Mutations in a minibinder against an HxlR-type helix-turn-helix protein

The target, an HTH hxlR-type domain-containing protein from Bacteroidota: MKDISHRSTCPVSFSLDFFGDKWTLLIVRDMILKGYTTFGDFQQSDEGIATNILTDRLKMLEKYGFVIKYPLAGKARTGYCLTEKGISLIPVVIELAIWGSDSECTEGTLNVAPKIEKGKDAYIQQLKKELTATLEAKKLLIAK

The starting 64-residue binder: SNEATIRRIERALDAGVDSEETLIDMLTPLFAMRGNAEDLTPDQLRRVKRVIATAKEQVERLQQ

Structure prediction before any mutation:
Amino acid sequence: MKDISHRSTCPVSFSLDFFGDKWTLLIVRDMILKGYTTFGDFQQSDEGIATNILTDRLKMLEKYGFVIKYPLAGKARTGYCLTEKGISLIPVVIELAIWGSDSECTEGTLNVAPKIEKGKDAYIQQLKKELTATLEAKKLLIAK
Amino acid sequence: SNEATIRRIERALDAGVDSEETLIDMLTPLFAMRGNAEDLTPDQLRRVKRVIATAKEQVERLQQ
């Protein structure tokens, strides 16, 4: 896996160096909105990510501190959960979903409108609390 | 409900849990409840904190 390098000093460009492909934010979406944790979970997403791409993107996400791995089922399988850094992407995913839902091309797909009815910030804070609780619990499985 | 979840975990810990995975599964909803303390009565918050401490101790013992 290649190291990520800067193309410019622009923070949008910097962010795209991590998340500018078609797949990485969908993996993050699945962790945030679908509760996905395993390689098999991510493979079943409707967009149909190829095995080699999923492997590479999960390695990148781990390398740069967006996810951690934890053992499952007697350590034969691996789970992934978002770190504090990865949880900070919740607003990015939510704003993408809002923009896409407001566009004519996405009606009836993953719809966040009912979830943010009482306030976008409240919904984001709810997701943050839930994922932070998950991270705290899974960290107990990881030897120090 | 929060009360039902707290009681279920209290009973399970009193009966004994010898699986790290089960203890971790119990801890996840407790951490979430603690993070939403405004939704708990003072008694429930106290019990959530006590049950978290007990479960974390048991995880530590299983990891030795």

The site lies mainly along the target helix running through K129 to L141, with target A73 on a nearby loop. Binder helix 2 lies against it, with further contacts from the following loop and helix 3. All structures and binding outcomes here are computed, not measured. Each variant is compared with its parent, the best design so far.

Variant 1 is I24->L + V59->I. Binder I24, in helix 2, rests on target A137, L140 and L141, while V59, in helix 3, grazes target L140. The pair is predicted to destabilize the complex, and no reliable pose emerges. Both swaps preserve hydrophobicity, so shape may matter here, though either could be responsible.

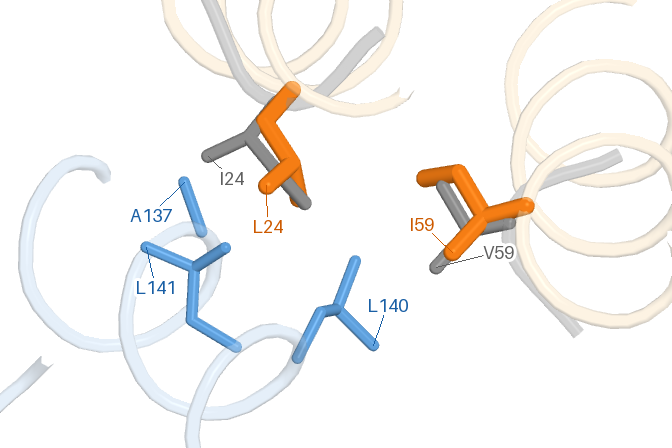
I24->L + V59->I near target A137, L140 and L141, with old side chains gray, new ones orange and target residues blue. These views use one predicted model apiece and draw its polar contacts as dashes; the description keeps to bonds found in a majority of the models.

Variant 2, T28->I, changes a helix 2 residue that contacts target T134. It is predicted to improve binding greatly and becomes the parent. I28 touches target A137 as well as T134, and binder E21 gains contact with target L72, although binder E38 loses its salt bridge to target K129. Trading a hydroxyl for more hydrocarbon probably covers this largely nonpolar patch better.

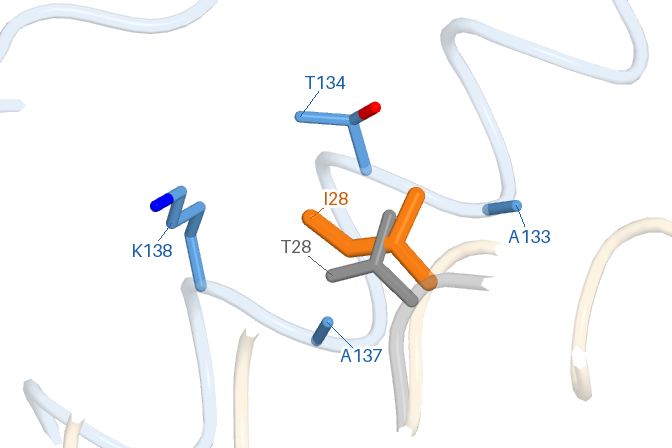
T28->I beside target T134 and A137.

Variant 3 combines A32->W + Q63->D. Binder A32 lightly brushes target A133, and Q63, in helix 3, hydrogen-bonds to the backbone of target L140. The combination is expected to hurt. W32 lies against target K129 and E130, and D63 forms a salt bridge with target K144. These contacts may not repay the lost hydrogen bond, which aspartate cannot donate.

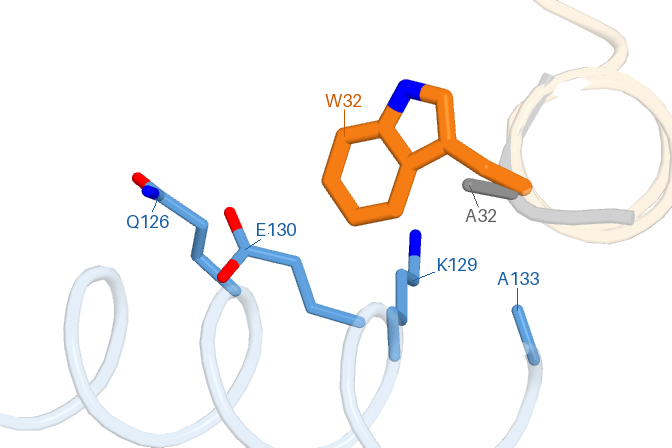
A32->W near target K129, E130 and A133.

In variant 4, F31->Y adds a hydroxyl to the helix 2 ring that covers target A133, E136 and A137. The change is computed to be unfavorable. Y31 keeps those partners, but binder E21 loses its contacts with target L72 and the A73 backbone, and a salt bridge between binder D25 and target K138 disappears. The hydroxyl may shift how the helix sits.

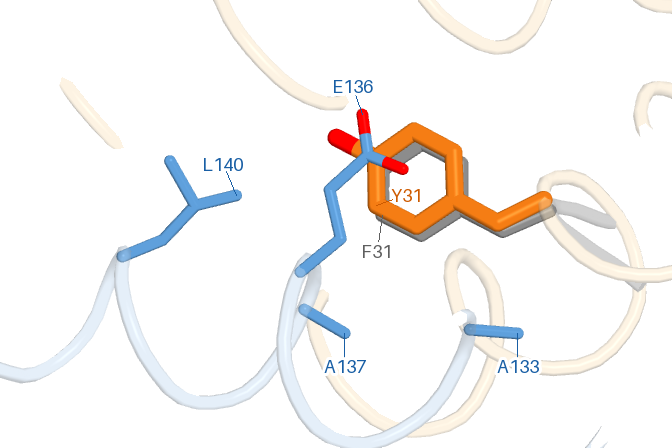
F31->Y facing target A133, E136 and A137.

Variant 5 is E20->Y, at a helix 2 position that leans on target L141. It is predicted to impair binding severely. Y20 still touches L141, while the bridge from binder D25 to target K138 is lost. The rigid ring may be awkward here, but the contacts do not explain so large an effect.

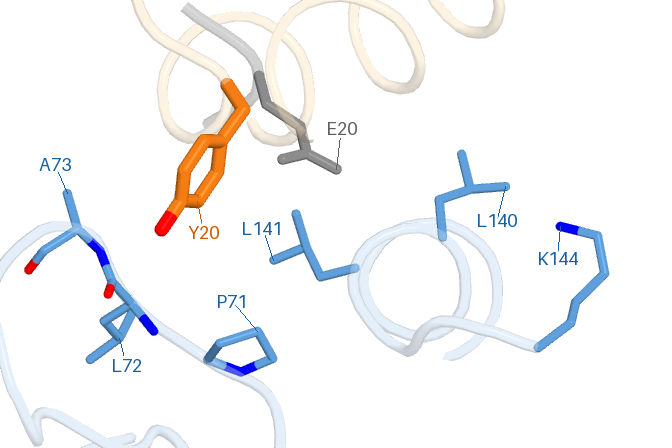
E20->Y between target L141 and the loop bearing L72 and A73.

Variant 6, E20->A + I28->Q, alters the binder residues touching target L141 and target T134 and A137, respectively. The predicted damage is large, and the binder has no dependable placement. Alanine offers little reach and glutamine brings a polar amide to a nonpolar patch, so either could contribute.

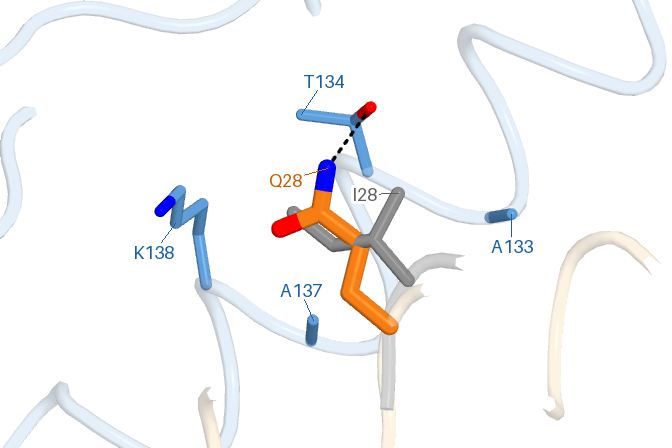
I28->Q near target T134 and A137.

Variant 7 carries E20->K + E21->A. Binder E20 contacts target L141, while E21 touches target L72 and A73 and hydrogen-bonds to the A73 backbone. Together the mutations are expected to hurt. K20 stays on L141, but A21 makes no lasting contact. Losing the link to the loop, or adding positive charge near target lysines, may be the cause.

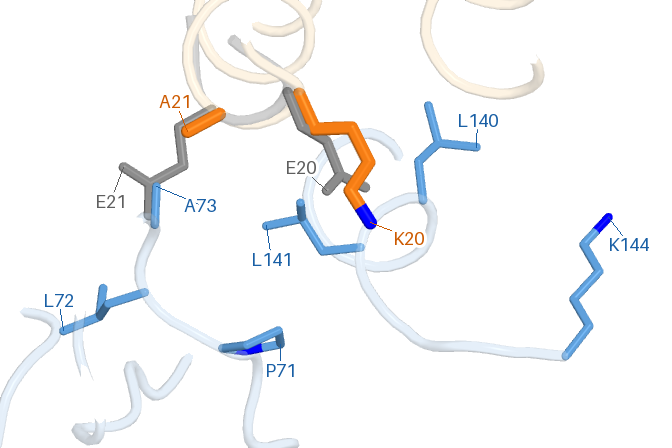
E20->K + E21->A near target L72, A73 and L141.

Variant 8 is L27->A + F31->H. Binder L27, in helix 2, only skims target A137 and L140, whereas F31 sits on A133, E136 and A137. The pair is predicted to destabilize the complex strongly, leaving the pose uncertain. A shorter side chain and a smaller, polar ring probably strip hydrophobic surface from the middle of the interface.

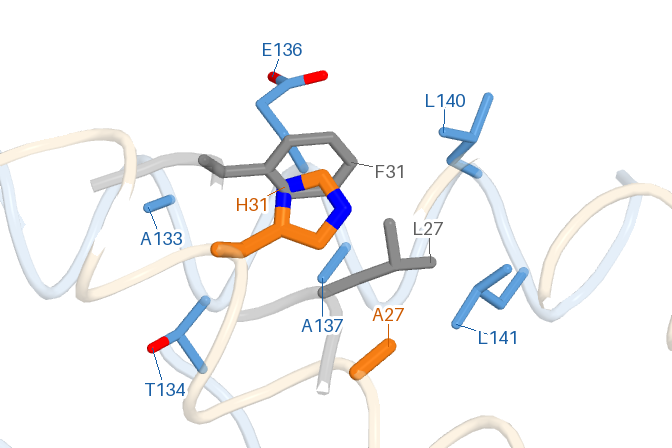
L27->A + F31->H facing target A133, E136, A137 and L140.

Variant 9, I24->W, again changes the residue seated on target A137, L140 and L141. This is computed to be highly unfavorable, and no convincing pose is found. The indole is probably too bulky for a position where the helices approach closely.

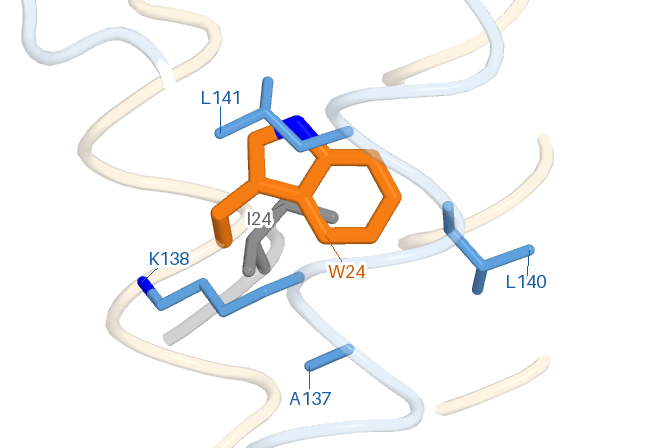
I24->W near target A137, L140 and L141.

Variant 10 pairs E21->L + F31->H, changing the binder's link to target L72 and A73 and its ring over A133, E136 and A137. Binding is predicted to be greatly impaired, with no trustworthy docking. Leucine cannot make a side-chain hydrogen bond to the loop. The histidine shared with variant 8 is also suspect, though neither variant isolates it.

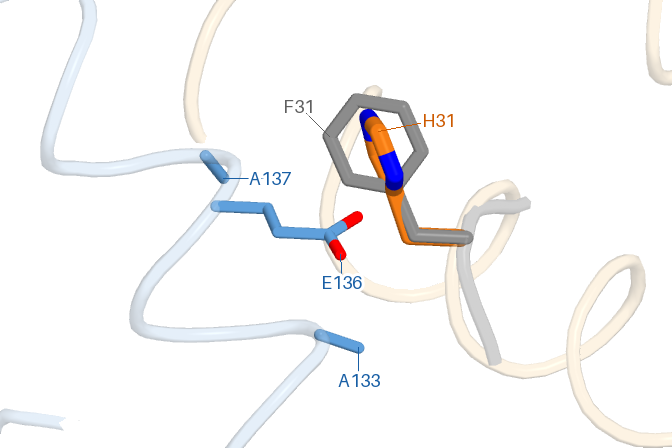
F31->H beside target A133, E136 and A137.

Variant 11 is F31->K + R34->N. Binder F31 covers target A133, E136 and A137, and R34, late in helix 2, forms a salt bridge with E136. The pair is expected to hurt badly, and the binding pose is unresolved. Lysine could in principle pair with E136, but it lacks a broad nonpolar face, and asparagine is short and uncharged.

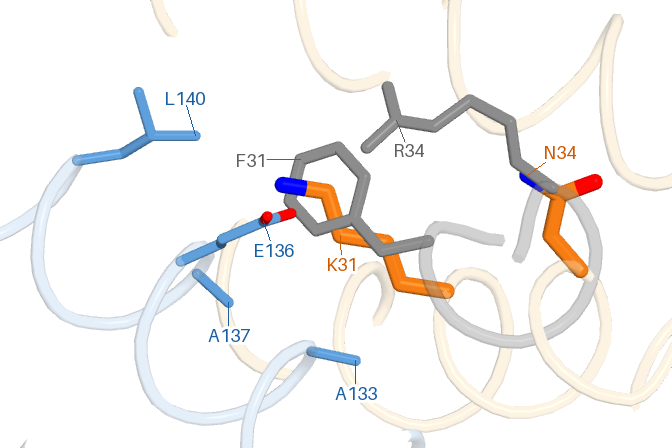
F31->K + R34->N around target A133, E136 and A137.

Variant 12, E20->D + I28->V, shortens the binder side chains on target L141 and on target T134 and A137. It is predicted to be damaging. D20 hardly reaches L141 and V28 keeps only T134, although binder E21 gains a hydrogen bond to the target G74 backbone. Thinner packing at both positions is a plausible explanation.

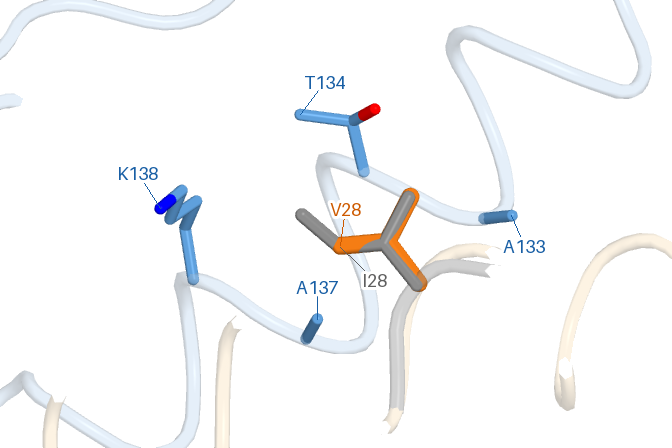
I28->V near target T134 and A137.

Variant 13 makes M26->F + G35->A, both in helix 2. Binder M26 has no persistent target contact, and G35 just grazes target K129. The pair is predicted to stabilize the complex, and both mutations carry forward. F26 stays clear of the target, while A35 settles against K129 and binder E38 regains its salt bridge there. Binder E21, D25 and I28 lose their respective contacts with target L72, K138 and A137. Alanine may add packing and steady the helix end, though F26 could act through the binder's fold.

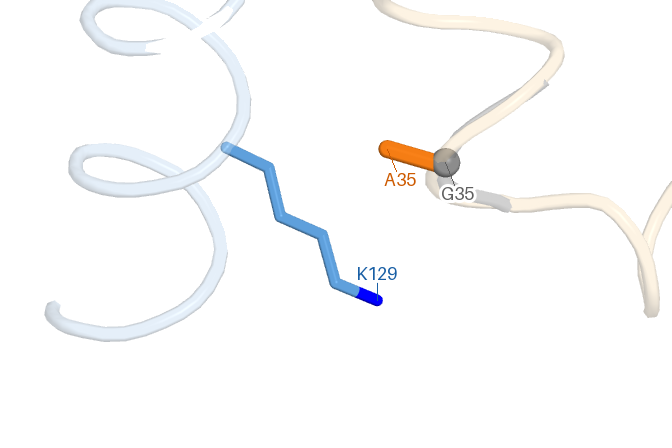
G35->A beside target K129.

Variant 14 is L27->K + I28->A. Binder L27 lies at the edge of target A137 and L140, and I28 rests on T134. The computed effect is strongly unfavorable, with no credible pose. A charge beside the nonpolar patch and the loss of isoleucine's bulk could each undermine packing.

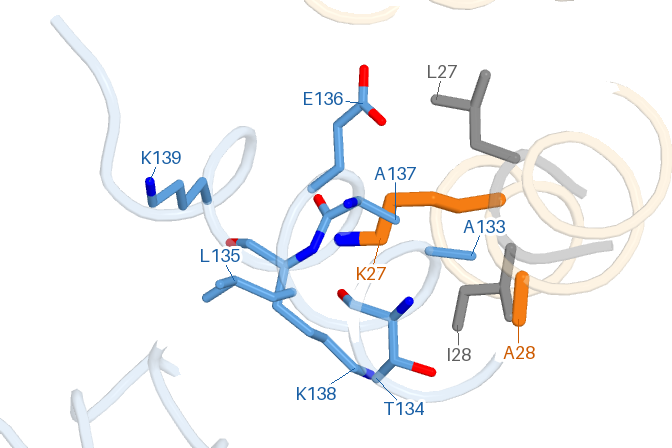
L27->K + I28->A laid onto the parent's pose, near target T134 and A137.

Variant 15 combines E10->Q + E20->L. Binder E10, in helix 1, makes no regular target contact, and E20 lies on target L141. The combination is predicted to be advantageous and becomes the parent. Q10 remains off the interface, and L20 contacts L141. Leucine is likely a better partner for this hydrophobic residue than glutamate, though removing the charge at position 10 may contribute.

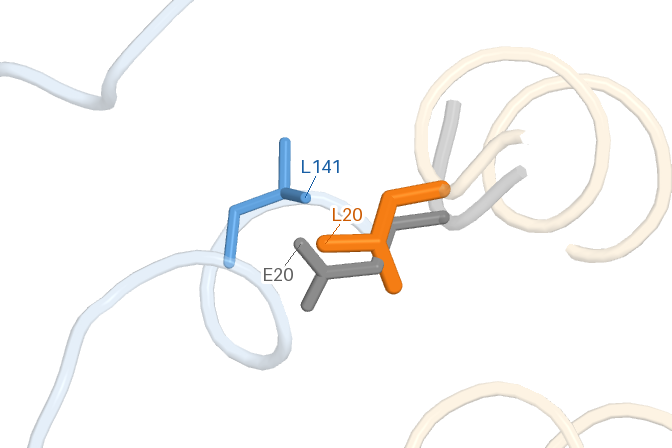
E20->L beside target L141.

Variant 16, R34->H, replaces the arginine that forms a salt bridge with target E136. It is predicted to impair binding. H34 has no stable target contact, and K56, in binder helix 3, no longer touches target L140. Histidine, shorter and mostly neutral, probably cannot sustain the ion pair.

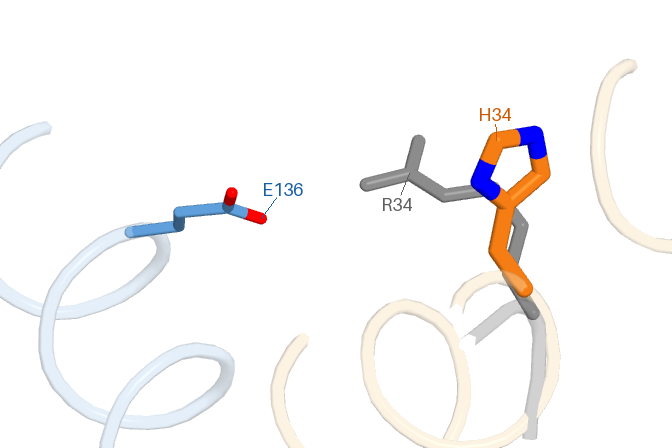
R34->H near target E136.

Variant 17 is E21->I + F31->A. Binder E21 now only brushes target A73, while F31 still covers A133, E136 and A137. The mutations are predicted to destabilize the complex greatly, and no pose can be assigned with confidence. Removing the ring is the likelier cause, given its more extensive contacts, but the two changes are not separated.

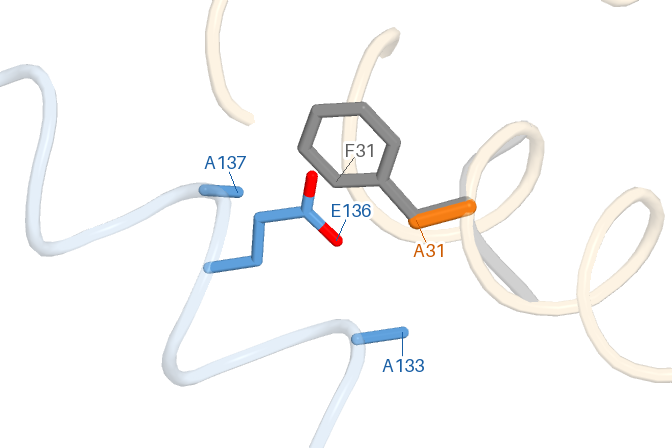
F31->A laid onto the parent's pose, facing target A133, E136 and A137.

The best design overall is variant 15, which carries E10->Q + E20->L + M26->F + T28->I + G35->A. Its interface is modelled with confidence, and it is predicted to bind far better than the start.

Its sequence: SNEATIRRIQRALDAGVDSLETLIDFLIPLFAMRANAEDLTPDQLRRVKRVIATAKEQVERLQQ

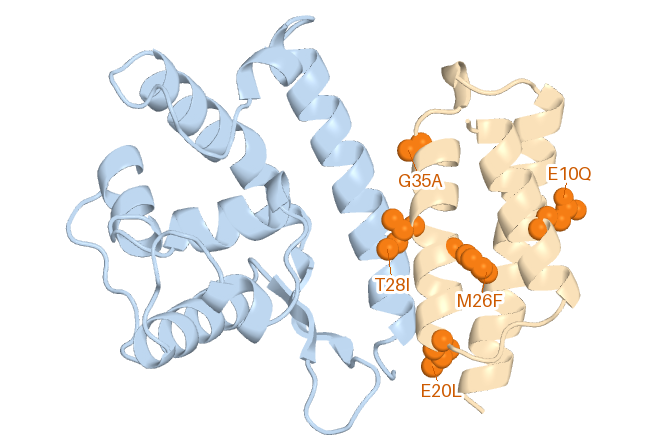
The final complex, with the target pale blue, the binder pale orange and side chains that differ from the start shown as orange spheres.

For this target, the predictions favor a closely fitted hydrophobic stripe along binder helix 2: leucine at 20 against target L141, isoleucine at 24 against A137, K138, L140 and L141, isoleucine at 28 against T134, and phenylalanine at 31 over A133, E136 and A137. Polar contacts flank the stripe. Arginine at 34 pairs with target E136, and binder A35, N36 and E38 gather around target K129. From helix 3, binder K56 rests on target L140 and Q63 hydrogen-bonds to its backbone. The support for L20 and A35 comes from paired mutations that also introduce Q10 and F26.

The predictions disfavor bulky aromatics at 20 and 24, a hydroxyl on the ring at 31, and histidine in place of R34. Smaller or more polar residues at 27, 28 and 31 also look best avoided, although most of that evidence comes from double mutations.